The binder in this run, a nanobody, covered a mixed patch on a bacterial oxidoreductase. A helical stretch and neighbouring strands offered tyrosines and small hydrophobic side chains, with acidic residues and arginines around them. Every structure and binding effect described here was computed, and none was measured in an experiment.

Target sequence: MAPAAVRRRLTWQRAEVVQVARESARASRLTLAPPDWPGHVPGQHLDVRLTAEDGYAAQRSYSIASPPRPGHVELVVERLPDGEVSPYLTEVLVPGDLLELRGPIGGYFVQPDGGAPVQLIAGGSGVVPFLSMLGHHRAGDGDVRLLYSARTDVDLIGRAELARADGAVHVTLTRGAPAGWSGLTGRVDTAMLAAVTVPPARDPRVLVCGPTGFVEAVARELVTLGHPPGQIRTERFGATGGQ

Starting nanobody: QVQLVESGGGLVQAGGSLRLSCAASGRTSDILVMGWYRQAPGKQRELVAAIVFFGKPTYGDFVKGRFTISRGNAKNTVYLQMNSLSVEDTAVYYCAAGSAFGRARRRFLAEDVDYWGQGTQVTVSS

The predicted pose of the binder on its target:
């Protein structure tokens, strides 16, 4: 597979910030309008760069939350207490500002072509690339399922996307659930994976995204269940991924 | 547990200039914005200038281009260059720092200040 974006030279461009909205207790959704956006494949990311007056620059990679669509891209950015870039993006940025970005980037952590089943497994903000995949999924595509682990219900990202994907999504809360919660509770473990994910006999592509410990534990448990390691792809929060 | 230490205040004649400095020390990792407030006798504290590390400075309306806030390289230090000073600028100038920024108004509001410096006196003589 060779998406057009993978073949382009990566150049920085200044995207207009169209909207900044609160997504969850700790995250903001940014709608950006880059003037020269070639399109992306679900699962790809982009780099954001901030430059101070003295020339010091910091950059971070963010998964693209929006499905491929002309003109706009969306990010969901979780504020990190000791971060350099995320506090600015969540607390300072306003519509009308210009934000340097480059992308799309990545070809490893993408939805496969064809009708083969896909199992998505997310921890925390690791759900963001999967929002792009769910939003792009069409009738007649292969079976796509999501297991999403979050701490509490106020931390959930992508509520609208998850609702539209209805029966394809299971959510588990690890640090308590509100009254009337009808989803799962507890950490993702072998029993939960066996109960709610596509079984190895169907040979799904499995994509796992979240904190390092989550990804490592889930990957080990998937192998224990019989998934071939070659079918399991992993990526961390906003990491540079396939770079 | 952040400490802010101001310097650079003093006596100056009208029309003159002063440069204030503020250095933050301690647990500075949560500081998003730094800036300056001032308080003249009998008046309320008012915003002079504020800056986030990657953002554009903001200024109080009375500044009218006379003052410039800037940040030091890679350190939690801010400067306030004050030019064309008048007797109305006589006040105690306080360094301020916080972890929040009034995004909708693009202002560092007094209620968002987590840490205040001790203040440095600026006196402008006629």
């Amino acid at each position: 597979m060779a998406p057009a974006a993978v073949r382009r030279r990566l150049t920085w461009q200044r995207a207009e910030v169209v909207q900044v909205a609160r997504e969850s207790a700790r995250a903001s959704r940014l709608t950006l309008a880059p003037p020269d956006w070639p399109g992306h494949v679900p699962g790809q990311h982009l780099d954001v760069r901030l430059t101070a007056e003295d020339g010091y620059a910091a950059q971070r990679s963010y998964s693209i939350a929006s499905p491929p669509r002309p003109g706009h891209v969306e990010l969901v950015v979780e504020r990190l207490p000791d971060g350099e870039v995320s506090p600015y993006l969540t607390e300072v940025l306003v519509p009308g500002d210009l934000l340097e970005l480059r992308g799309p980037i990545g070809g490893y952590f993408v939805q496969p072509d064809g009708g083969a089943p896909v199992q998505l497994i997310a921890g925390g903000s690791g759900v963001v690339p999967f929002l792009s995949m769910l939003g792009h999924h069409r009738a007649g595509d292969g079976d796509v399922r999501l297991l999403y682990s979050a701490r509490t219900d106020v931390d959930l990202i992508g509520r609208a996307e998850l609702a539209r994907a209805d029966g394809a999504v299971h959510v588990t809360l690890t640090r308590g659930a509100p009254a009337g919660w009808s989803g799962l509770t507890g950490r993702v473990d072998t029993a939960m994976l066996a109960a709610v994910t596509v079984p190895p006999a169907r040979d799904p592509r499995v994509l796992v995204c979240g904190p390092t410990g989550f990804v490592e534990a889930v990957a080990r448990e998937l192998v224990t269940l019989g998934h071939p390691p070659g079918q399991i792809r992993t990526e961390r929060f906003g990491a540079t991924g396939g770079q | 547990q952040v400490q802010l230490v101001e310097s650079g205040g003093g006596l100056v004649q009208a029309g003159g200039s002063l440069r204030l400095s503020c250095a933050a020390s301690g647990r500075t990792s949560d500081i998003l914005v730094m800036g300056w407030y001032r308080q003249a006798p009998g008046k309320q504290r008012e915003l002079v200038a504020a800056i986030v590390f990657f953002g554009k400075p903001t200024y109080g309306d009375f500044v009218k281009g006379r003052f410039t806030i800037s940040r030091g390289n890679a350190k939690n230090t801010v400067y306030l260059q004050m030019n064309s000073l008048s007797v109305e600028d006589t006040a105690v100038y306080y360094c301020a720092a916080g972890s929040a920024f009034g995004r909708a108004r693009r202002r560092f509001l007094a209620e968002d200040v987590d840490y205040w410096g001790q203040g440095t006196q600026v006196t402008v003589s006629s």

Residues are numbered sequentially along each chain, not by an antibody scheme. All three binding loops met the target. In CDR2, Phe54 lay among the target's Leu50, Thr51, Ala52, Tyr56, Ala58, Glu84 and Tyr88. In CDR1, Leu32 rested on the target helix, while CDR3 supplied Phe101 and several polar contacts. Each step mutated the best design so far, called the parent.

The first step, S29T with F54Y, lowered predicted affinity. The binder's Ser29 had hydrogen-bonded to target Asp82, and Phe54 had been closely surrounded. The variant could not be placed reliably, so its contacts are unknown. An added hydroxyl may suit that largely hydrophobic site poorly, though threonine could share the blame.

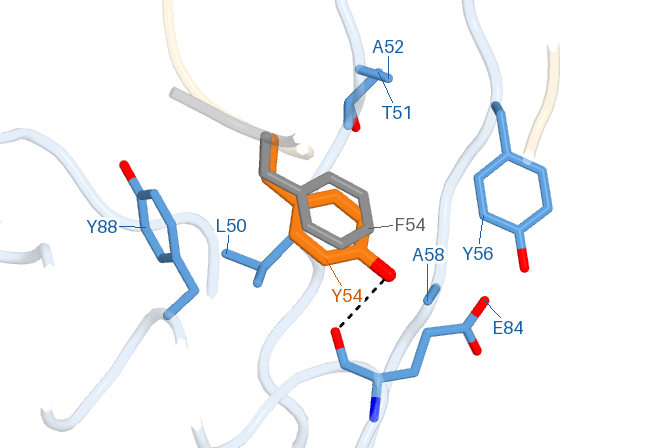
F54Y, with the old side chain in gray, the new one in orange and target residues, including Leu50, Tyr56 and Tyr88, in blue. In every panel, a dashed line is a polar contact in that particular model; the description keeps to bonds found in a majority of the models.

With S99R, R103G and R106G, the modelled interface deteriorated. In the parent, these CDR3 residues had bonded to the target's Arg79, the backbone of Thr90, and Asp97, respectively. No dependable pose emerged, but glycine cannot replace an arginine's side-chain contacts, and Arg99 may have brought positive charge too near target Arg79.

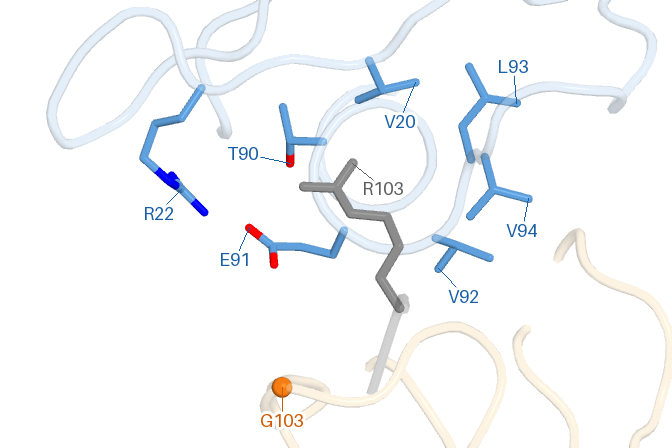
R103G, laid onto the parent's pose, near target Thr90, Glu91 and Val94.

Next came L32Y, F54I and R103Y, and predicted affinity was far lower. Leu32 had sat against target Pro87, Glu91 and Val92, where tyrosine might be too bulky. The binder also gave up its ring at 54 and its charge at 103, and without a trustworthy complex these effects could not be separated.

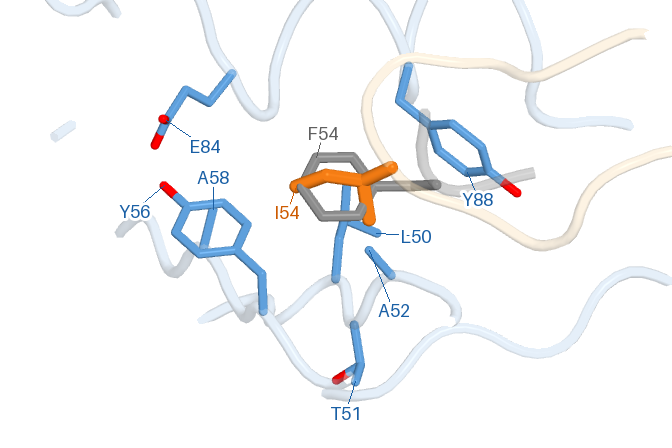
F54I among target Leu50, Ala52, Tyr56 and Tyr88.

Combining F54K, G55P and R106K made the modelled interface much worse. The parent's Gly55 had only grazed target Tyr88, and lysine at 106 retained the charge that had paired with target Asp97. The new arrangement was uncertain, but a charge in Phe54's site and a proline constraining CDR2 are both plausible costs.

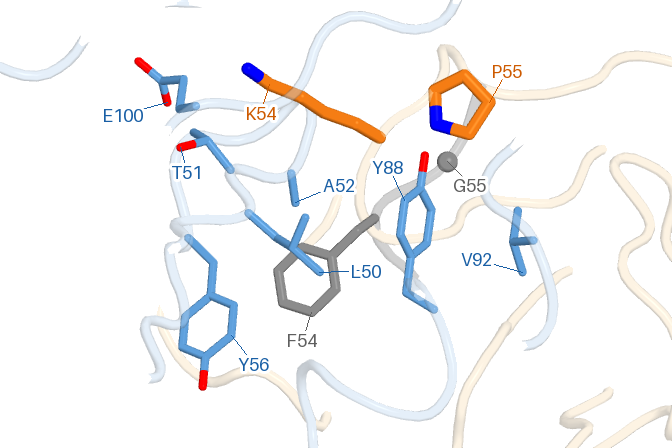
F54K and G55P beside target Tyr56, Tyr88 and Val92.

Predicted affinity also fell steeply with S29K, V52Y and R106F. The binder's Val52 had fitted against target Tyr88 and Val92, perhaps leaving little room for a ring, and phenylalanine at 106 could not form a salt bridge. The variant found no convincing position, and the starting design remained the parent.

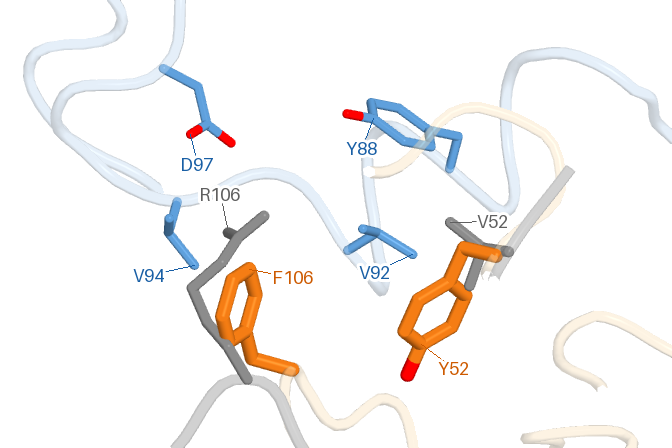
R106F and V52Y, laid onto the parent's pose, with target Tyr88, Val92, Val94 and Asp97.

The CDR2 pair F53H and G55V improved the modelled interface greatly. His53 kept the contact with target Tyr56, while Val55 packed against target Tyr88, which glycine had hardly reached. In CDR1, Ser29 exchanged its earlier hydrogen bond to target Asp82 for one between the two backbones, and the Asp30 backbone gained a bond to target Arg79. The added packing and backbone bonds may both have helped, though neither mutation was tested alone. This design became the parent.

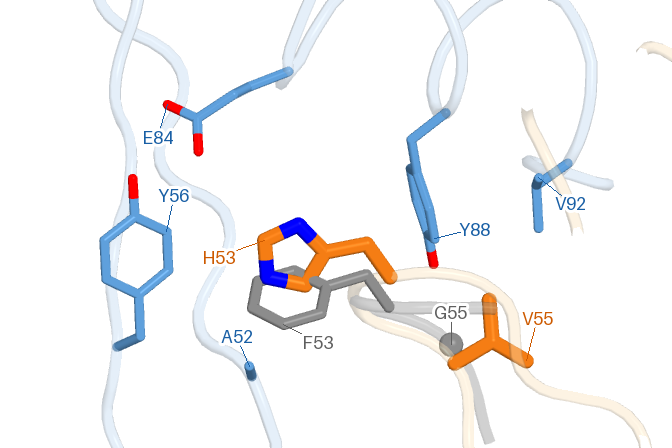
F53H and G55V with target Tyr56, Glu84 and Tyr88.

S29A, V55A and G102N together raised predicted affinity and were carried forward. Ala29 kept serine's contact with target Pro81 and the backbone bond to Asp82, which needs no hydroxyl. Ala55 only brushed target Tyr88 and Val92, and position 102 had no lasting contact before or after. The contacts do not explain this gain, but they suggest that valine's packing was dispensable.

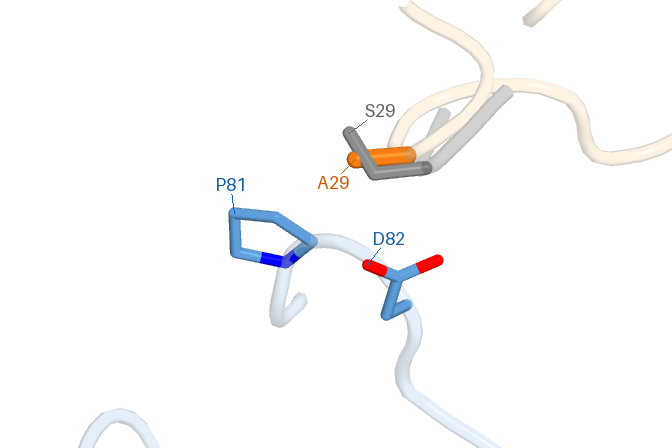
S29A next to target Pro81 and Asp82.

After F54I and S99G, predicted affinity was much lower. Ile54 still touched the target's Leu50, Thr51, Ala52 and Tyr56 and picked up Ala57, but lost Ala58, Glu84 and Tyr88. Gly99 lost the backbone bond to target Arg79. The binder's Ala55 settled onto Tyr88, while its His53 left Tyr56. Isoleucine seemed unable to span strand and helix as phenylalanine had, although the glycine may also have mattered.

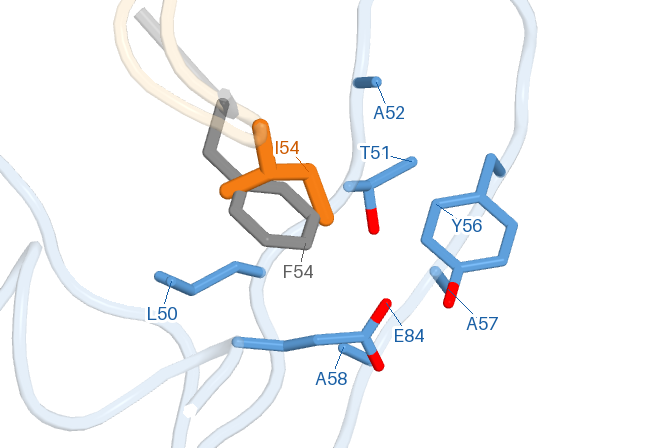
F54I with target Leu50, Tyr56, Ala57 and Glu84.

The modelled interface deteriorated sharply with H53F and K56Y. His53 had leaned on target Tyr56, and the binder's Lys56 had lightly touched target Glu53. No reliable pose was available to compare. Since phenylalanine at 53 had been accommodated in the starting design, suspicion leans toward replacing a lysine near an acidic residue, but this step did not isolate it.

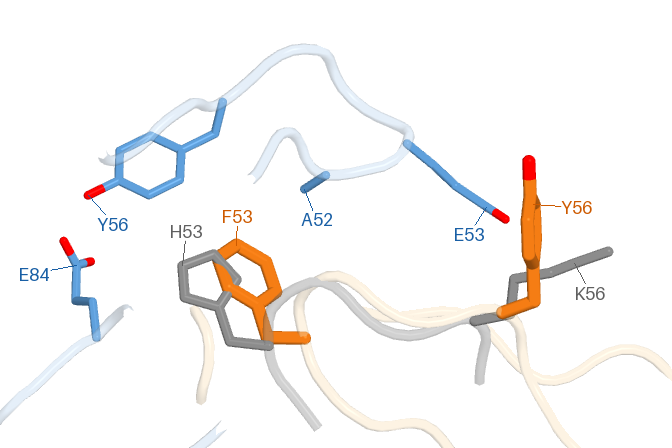
H53F and K56Y near target Ala52, Glu53, Tyr56 and Glu84.

A29S, H53L and F101Y gave higher predicted affinity and a new parent. Leu53 reached target Glu84 as well as Tyr56, so this position did not require a ring. Ser29 kept alanine's contacts, Tyr101 stayed on target Val92, and Arg103 lost a hydrogen bond to the backbone of target Glu91. Leucine's wider contact is a possible reason for the gain, though the credit belongs to the set.

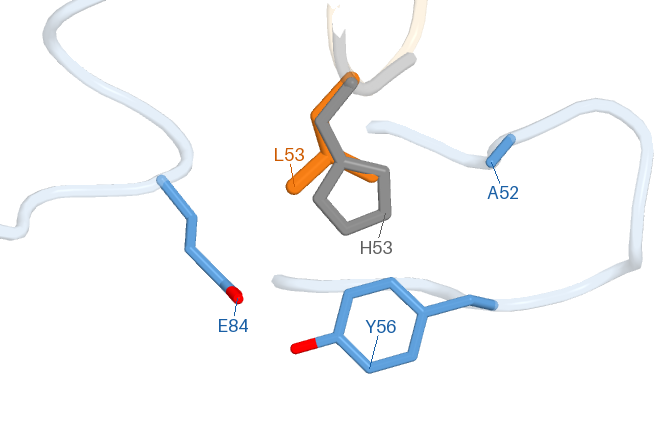
H53L beside target Ala52, Tyr56 and Glu84.

Introducing R103K and R106I reduced predicted affinity. Lys103 preserved the hydrogen bonds to the target backbone at Thr90 and Leu93, added contact with Val92, and avoided arginine's close approach to the like-charged target Arg22. Ile106, however, lost the salt bridge to target Asp97 and made no steady contact in its place. That loss seems the likelier cause.

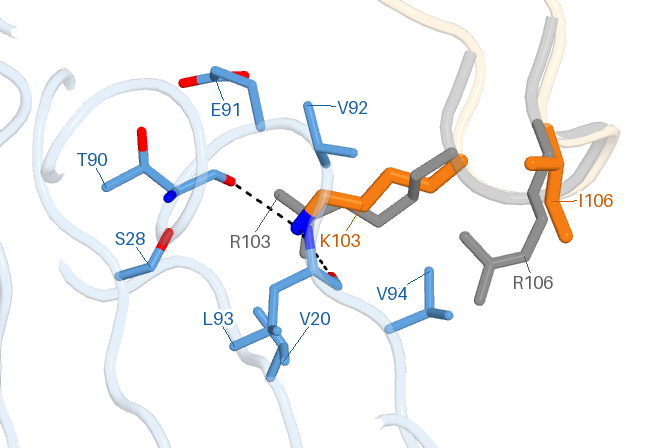
R103K and R106I with target Thr90, Glu91, Leu93 and Val94.

A step with S29L, F54Q and R103M left the modelled interface far poorer. Its geometry was unresolved, so only chemistry offers clues. Glutamine put a polar amide where the phenyl ring had packed, methionine could not donate arginine's hydrogen bonds to the target backbone, and leucine added bulk beside target Pro81.

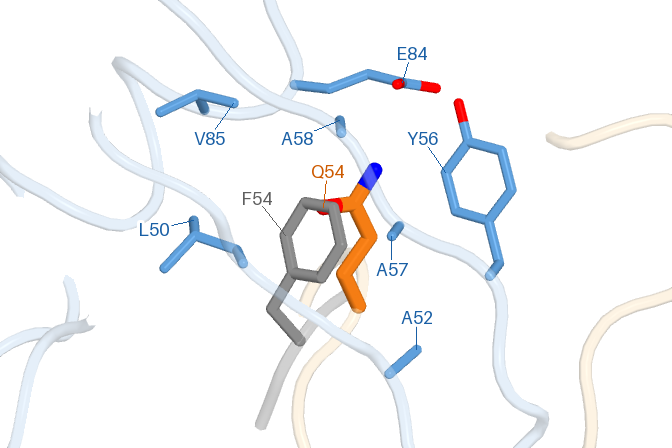
F54Q, laid onto the parent's pose, among target Leu50, Tyr56, Glu84 and Val85.

For S29I, F54Y and Y101N, the drop in predicted affinity was large. Again the binder could not be placed with confidence. Asparagine removed the ring that had covered target Val92. As in the first step, tyrosine at 54 arrived with a branched residue at 29, so either could have contributed.

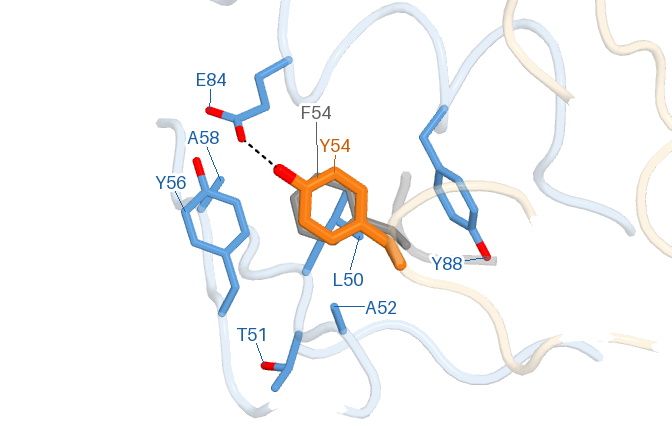
F54Y surrounded by target Leu50, Ala52, Tyr56 and Tyr88.

L32D with S99G caused a severe deterioration of the modelled interface. Asp32 formed a salt bridge with target Arg79 but abandoned leucine's packing on Pro87, Glu91 and Val92. Gly99 made no lasting contact, the backbone bonds from binder Ser29 and Asp30 disappeared, and Arg103 traded a bond to target Leu93 for one to Glu91. The new charge pair apparently could not repay those losses.

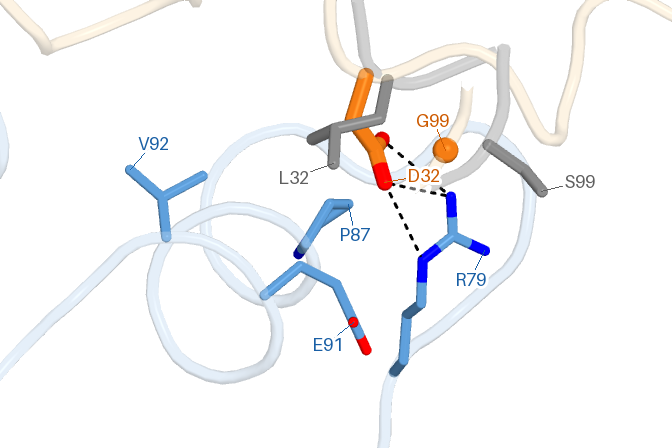
L32D and S99G with target Arg79, Pro87, Glu91 and Val92.

The best design overall was the one produced by A29S, H53L and F101Y. It differed from the start by F53L, G55A, F101Y and G102N, with far higher predicted affinity and a confidently modelled interface, which included a salt bridge from framework Lys75 to target Asp82.

Final nanobody: QVQLVESGGGLVQAGGSLRLSCAASGRTSDILVMGWYRQAPGKQRELVAAIVLFAKPTYGDFVKGRFTISRGNAKNTVYLQMNSLSVEDTAVYYCAAGSAYNRARRRFLAEDVDYWGQGTQVTVSS

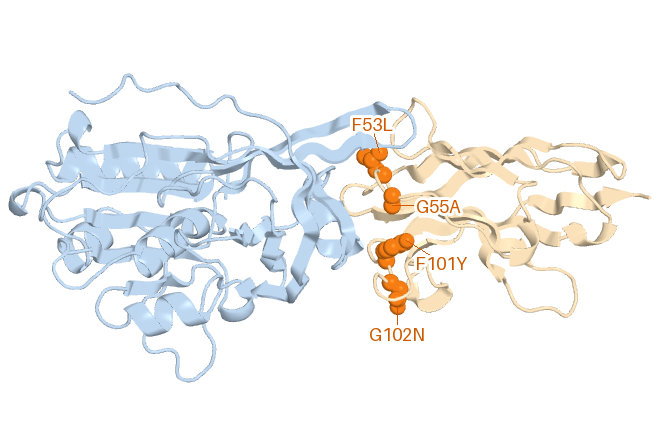
The final complex, with the target in pale blue, the binder in pale orange and side chains that differ from the start as orange spheres.

For this target, the predictions favor a hydrophobic centre with polar contacts around it. At that centre were the binder's Phe54, reaching from target Leu50 and Tyr56 across to Tyr88, and Leu32 on the helix. The best combination also had leucine at 53, alanine at 55 and an aromatic ring at 101 against target Val92.

Around the edge, they favor serine or alanine at 29 and serine at 99, where the binder's backbone bonded to target Asp82 and Arg79. They also favor a long, positive hydrogen-bond donor at 103 for the target backbone, and arginine at 106 for target Asp97. Every variant that replaced Phe54, Leu32, Ser99 or either of those arginines, or enlarged residue 29, had lower predicted affinity. Those mutations always came in combinations, so the case against each is an inference, best supported for replacing Phe54.